The target was a nuclear transport factor 2 family protein from Echinicola.

Target sequence: MTEKGKFLKSFNEAFANGDIKTVLDAMTDDVEWVIVGDKTILGKAAVQSELQQMMPKAPLKISLAQIITHGKEAAVSGKIKMKDESLYAFCDTYEFSGFKNPKIKKMVSFVIKVDQTA

Starting minibinder: MLEEIRARARRLLDIVRSGDYDNRELAQEFRELEALAEEHFRRAPAEPFTQHMKHNNVLSLIEAIISDLEKGDAPSEKIREDAESLYSVILNLQ

Computed backbone of the complex, before any changes:
């Protein structure tokens, strides 16, 4: 796994654990977070506000399927299970700020509720 | 229904801020708020993902406050912080 791959694995685990500080520390000050079909969040302060409102006290269960890295770009797919047993599938794309000490400059999230049972 | 939930959350926050309350009575007030929130969430779509996360956060915060009040050994500042967070999330529900 690449260094960016390890970085993204830790980033997604921090999100699932409600570790807002670690999530924010992984982003640039001018980060753009596009949640497709929902909202666009511009800047670290706005991301912090949104995370504070939506992050639960209890951790989510996350499983990562693929982590793909190439240059300053990456994609991560997986699933998140909520405490109420609802399941979401996601695919996030990332653009990093640089090569040596990269932070997330842009993140585009595709998050789709899936039905485990009919 | 959301306006009633917001109004109750504001009143409960004011009571918590005052520091002048009976723990058991206040816990019951939060249980009533929880019941209203659960009914609202049951009827309202929990989409998109961010809204669903906020619904779960509301319920998690209410349960934390109730637990702390019933145990009676939590610092008053922890209860106040959770009540402030709860009100903030409730204001931002859709």

The structures and binding effects described here, however plausible, were computed rather than measured.

In silico, the swap H52D lowered affinity for the target. In the starting design, which served as the template, His52 on helix 3 lay against the target's Met82 and Tyr88 and hydrogen-bonded to its Asp84 and Tyr88. Aspartate held on to Tyr88 but lost Met82 and probably repelled Asp84, so histidine stayed.

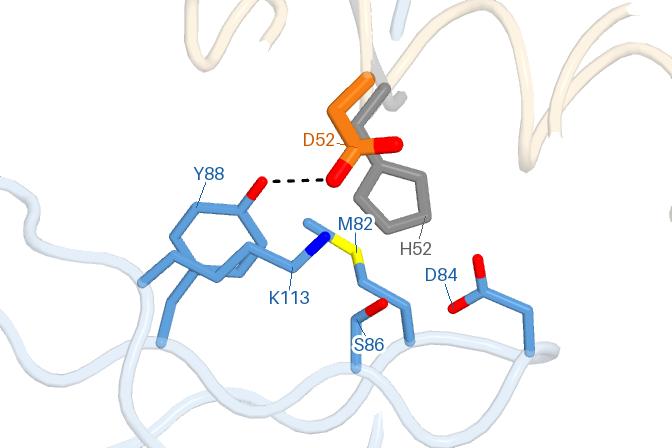
H52D near the target's Met82, Asp84 and Tyr88, with the old side chain gray, the new one orange and target residues blue. The close-ups each come from a single predicted structure, whose polar contacts are dashed; only those that persist from model to model count as bonds in the text.

There was reason to expect that E63D left binding about the same. The binder's Glu63, on helix 3, had no lasting partner, whereas aspartate formed a salt bridge with the target's Lys83. Exposed ion pairs often gain little over contact with water, which may explain the result. The template was unchanged.

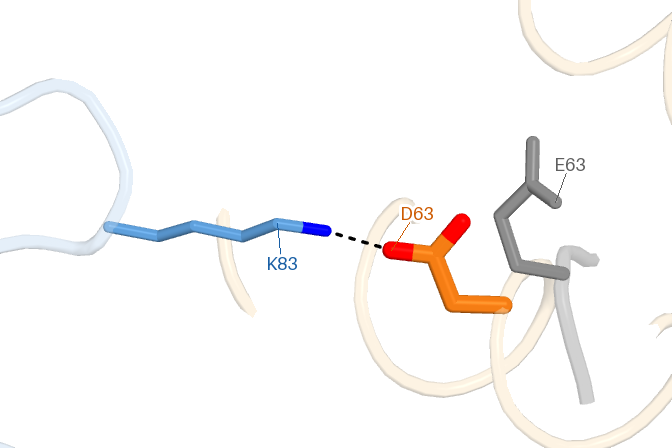
E63D beside the target's Lys83.

Consider F49W, N57K and E63D, all on helix 3. Together they raised predicted affinity and gave a new template. Like phenylalanine, the binder's Trp49 touched the target's Phe15, Tyr88 and Val111, but it exchanged Met82 for Met54. The binder's Lys57 kept asparagine's hydrogen bond to the target's Met55 backbone, shifted another from Gln53 to Gln52, and leaned on Met54. Since E63D alone had been neutral, the larger ring, the longer lysine or both probably helped.

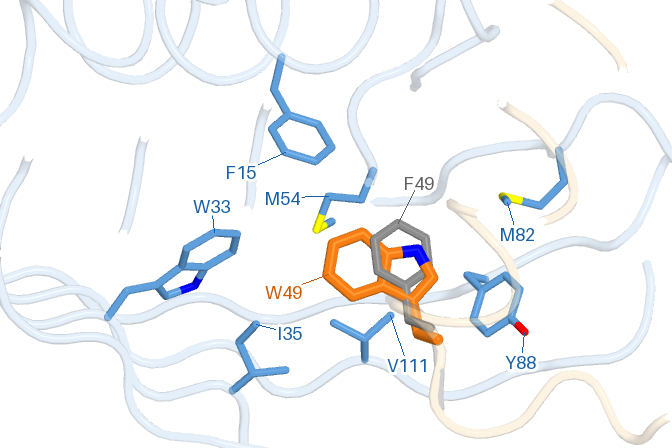
F49W among the target's Phe15, Met54, Met82, Tyr88 and Val111.

In silico, M53H, N56L and A64Q on helix 3 reduced affinity and were dropped. The binder's Met53 had nestled among the target's Phe15, Met54, Leu60 and Met82; histidine reached only the methionines. Leucine could not reproduce the hydrogen bond from the binder's Asn56 to the target's Lys83 backbone, and Gln64 found no partner. Poorer hydrophobic filling and the lost bond were both plausible causes.

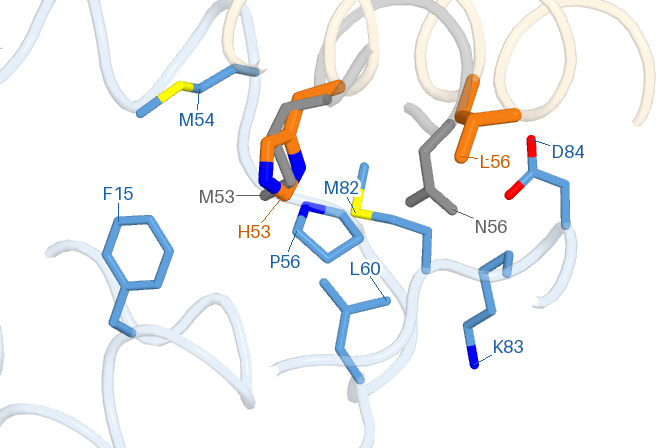
M53H and N56L near the target's Phe15, Met54, Leu60, Met82 and Lys83.

There was reason to expect that M53Q, N56Q and V89A made binding much weaker. The complex could not be modelled reliably, so no new contacts could be read. A polar amide at binder position 53 may have suited the hydrophobic site poorly, but the other swaps could not be excluded. The template stood.

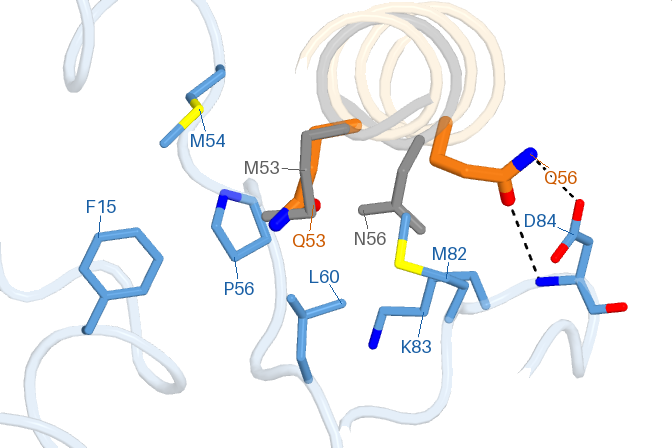
M53Q and N56Q with the target's Phe15, Met54, Leu60, Met82 and Lys83.

Consider next L61Y, D63W and A64E on helix 3. Predicted affinity fell sharply, and none was kept. The binder's Tyr61 touched the target's Lys57 as leucine had, and Glu64 gained a salt bridge to it. However, Trp63 gave up the bridge to the target's Lys83, and the binder's Asn56 lost Met82 and Lys83. The bulky rings may have disturbed how the helix sat.

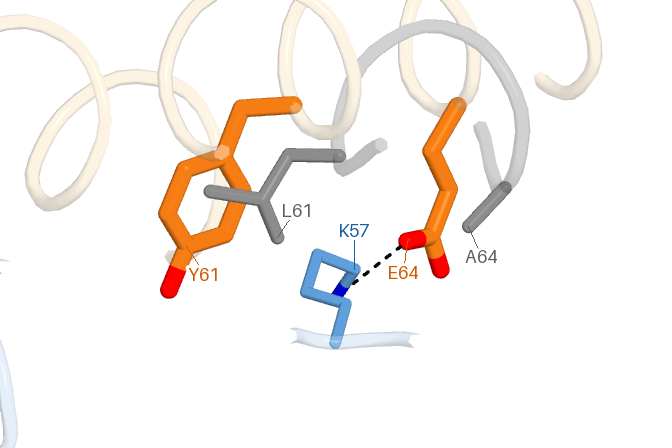
L61Y and A64E around the target's Lys57.

In silico, R8E and R17E on helix 1, with S76A on helix 4, made little difference to affinity. None of these binder positions engaged the target before or after, which probably explains why even charge reversals were tolerated. They were not carried forward.

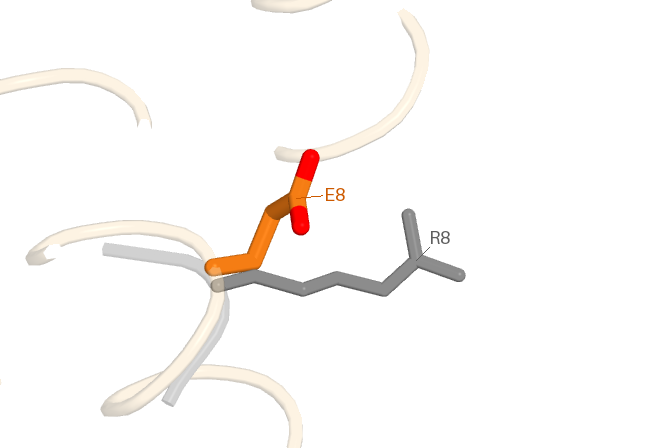
R8E, with no target residue close enough to draw.

There was reason to expect that K57A alone greatly weakened binding. Alanine on helix 3 still touched the target's Met54, but lacked the reach and the amino group to bond with the backbone of Gln52 and Met55. Those bonds seemed to be an important anchor, and lysine stayed.

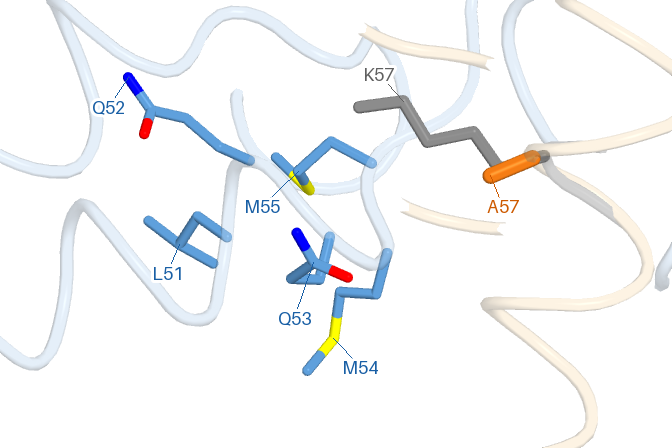
K57A beside the target's Gln52, Met54 and Met55.

Consider H52D, K54R and L59I on helix 3. This design had lower predicted affinity than the template and was set aside. The binder's Arg54 gained a salt bridge to the target's Glu50, but Asp52 again faced the like charge of Asp84, and Ile59 lost leucine's contact with Lys83. H52D, already unfavorable alone, could have accounted for the decline.

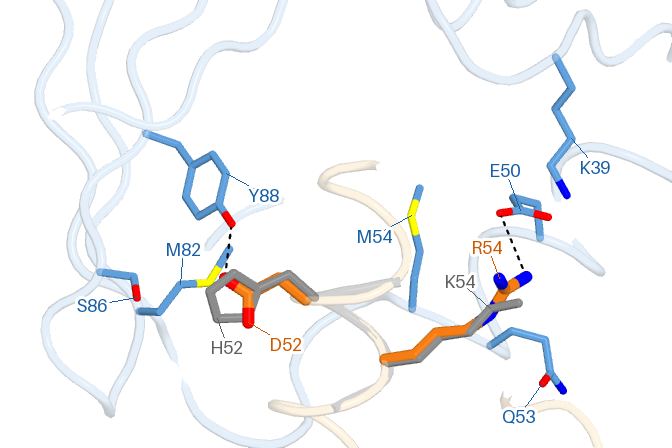
H52D and K54R near the target's Glu50, Met54, Met82 and Tyr88.

In silico, P48K raised affinity, and this design became the template. Proline, in the binder's loop before helix 3, had simply rested against the target's Asp38. Lysine kept that contact and added a salt bridge, while the binder's neighboring Trp49 reached the target's Trp33. Charge pairing, perhaps helped by a freer loop, was the likely benefit.

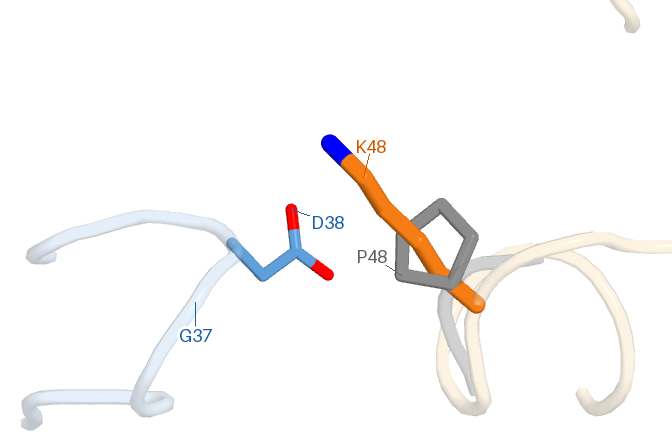
P48K beside the target's Gly37 and Asp38.

There was reason to expect that K48R, K54E and K57M weakened binding. The binder's Arg48 preserved the bridge to the target's Asp38. Its Glu54 removed a like-charge encounter with the target's Lys39 but lost Met54. Its Met57 touched the target's Pro56 and made none of lysine's backbone bonds, a probable cost given K57A. All were discarded.

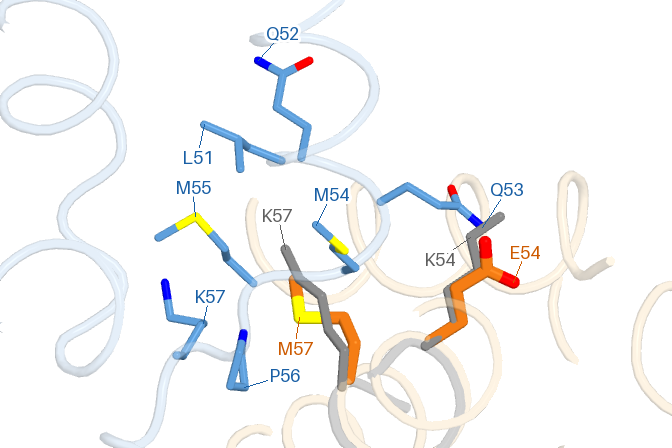
K57M and K54E along the target's Gln52, Gln53, Met54, Met55 and Pro56.

Consider L59Y on helix 3. Modelled affinity dropped, so the template kept leucine. The binder's Leu59 had lain against the target's Lys83, whereas tyrosine made no lasting contact. Leucine's shape apparently suited that lysine better than a rigid ring did.

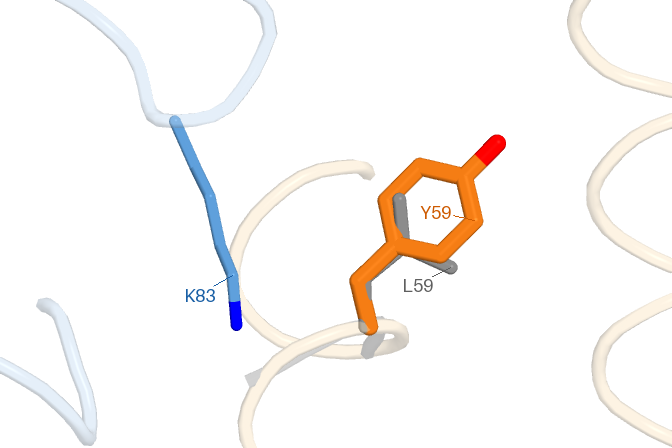
L59Y near the target's Lys83.

In silico, E81K left affinity essentially unchanged. This position on the binder's helix 4 engaged the target with neither charge, and the swap was not retained.

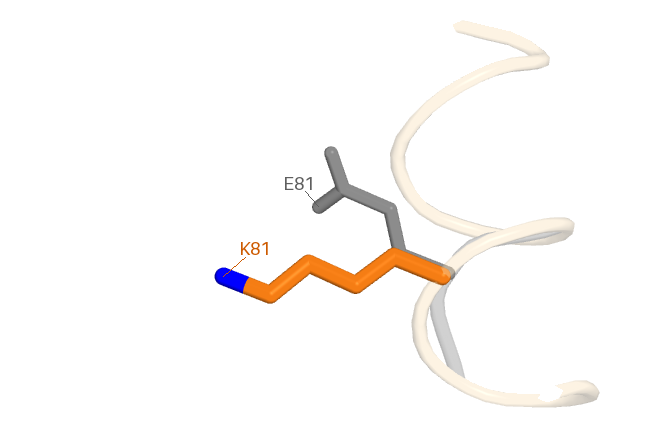
E81K, with no target residue within drawing range.

There was reason to expect that L36M, K54R and S60G strengthened binding, and all entered the template. Like lysine, the binder's Arg54 lay against the target's Gln53 and Met54 and near Lys39, but it also bridged to Glu50. Met36 on helix 2 stayed clear of the target, and Gly60 on helix 3 only grazed the target's Lys57, which serine had contacted. The bridge offered the simplest explanation, though K54R was never tested alone.

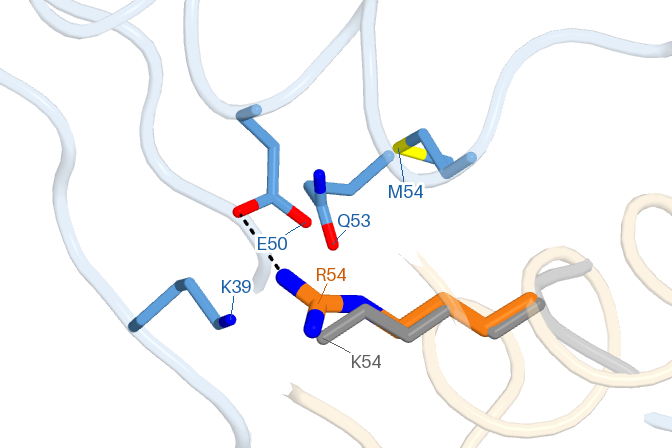
K54R among the target's Lys39, Glu50, Gln53 and Met54.

Consider K57F, with S88N and N92Q on helix 4. Predicted affinity was far lower, and the template stood. The binder's Phe57 spread over the target's Gln53, Met54 and Lys57 but could not replace lysine's backbone bonds. Its Asn88 lost serine's hydrogen bond to the target's Gln53, while Gln92 gained one. The result again suggested that nonpolar contact was no substitute for the lysine anchor.

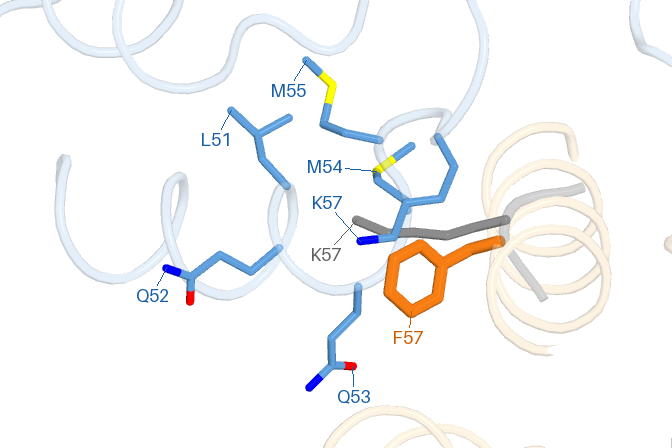
K57F near the target's Gln52, Gln53, Met54, Met55 and Lys57.

In silico, V89S on helix 4 lowered affinity and was dropped. Valine had rested on the target's Gln53, which the smaller serine only brushed. The binder's Asn92 gained a hydrogen bond to that glutamine, but its Ser88 lost one, and its Lys57 lost the target's Met54 and Met55. Valine may therefore have steadied neighboring contacts.

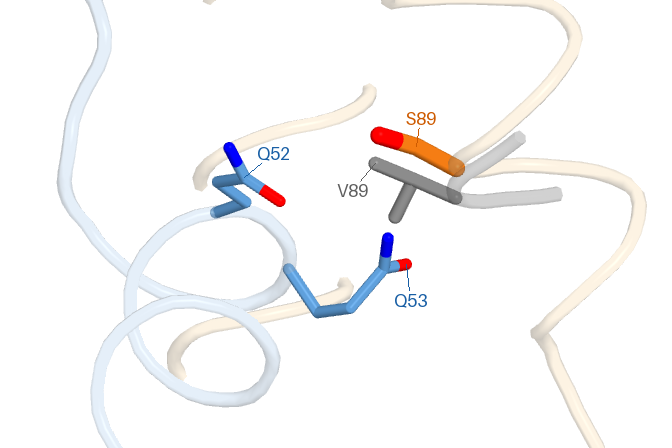
V89S beside the target's Gln52 and Gln53.

There was reason to expect that L59I, L61H and D82L made binding much weaker. The binder's Ile59 again missed the target's Lys83. His61 and Leu82 both touched the target's Lys57, but the salt bridge from Asp82 on helix 4 was gone. Leaving that lysine without its countercharge may have contributed, and none of the swaps was kept.

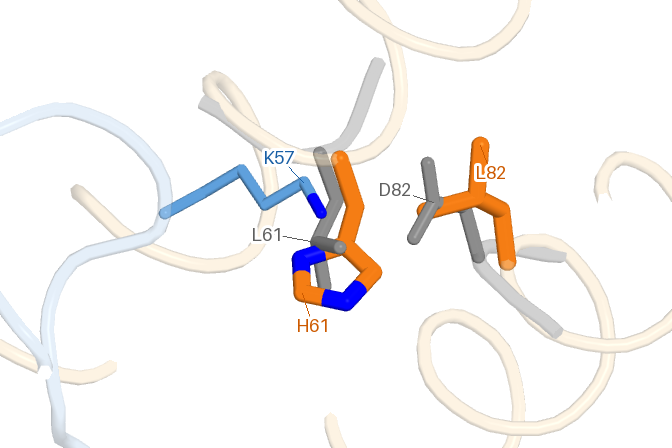
L61H and D82L around the target's Lys57.

The best design carried L36M, P48K, F49W, K54R, N57K, S60G and E63D. It had a confidently modelled interface and was predicted to bind far better than the start.

Final sequence: MLEEIRARARRLLDIVRSGDYDNRELAQEFRELEAMAEEHFRRAPAEKWTQHMRHNKVLGLIDAIISDLEKGDAPSEKIREDAESLYSVILNLQ

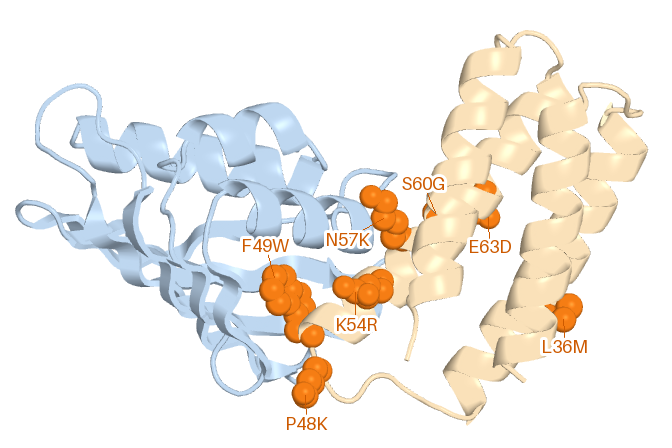
The final complex, with the target pale blue, the binder pale orange and side chains that differ from the start as orange spheres.

The predictions favored an interface carried mainly by the binder's helix 3, with large hydrophobic side chains, Trp49 and Met53, against the target's Phe15 and Met54. Around them, they favored His52 by the target's Asp84 and Tyr88, Asn56 and Leu59 at its Lys83, and especially a lysine at binder position 57 to bond with its backbone. The preferred charge pairs joined binder Lys48 to target Asp38 and, less certainly, binder Arg54 to Glu50 and binder Asp82 to Lys57. On helix 4, Val89 was preferred against the target's Gln53.

The predictions disfavored an acid at binder position 52, nonpolar residues at 57, tyrosine at 59, serine at 89 and, from combined swaps only, polar residues at 53. Changes confined to positions away from the interface brought no predicted gain, and a new salt bridge did not guarantee one.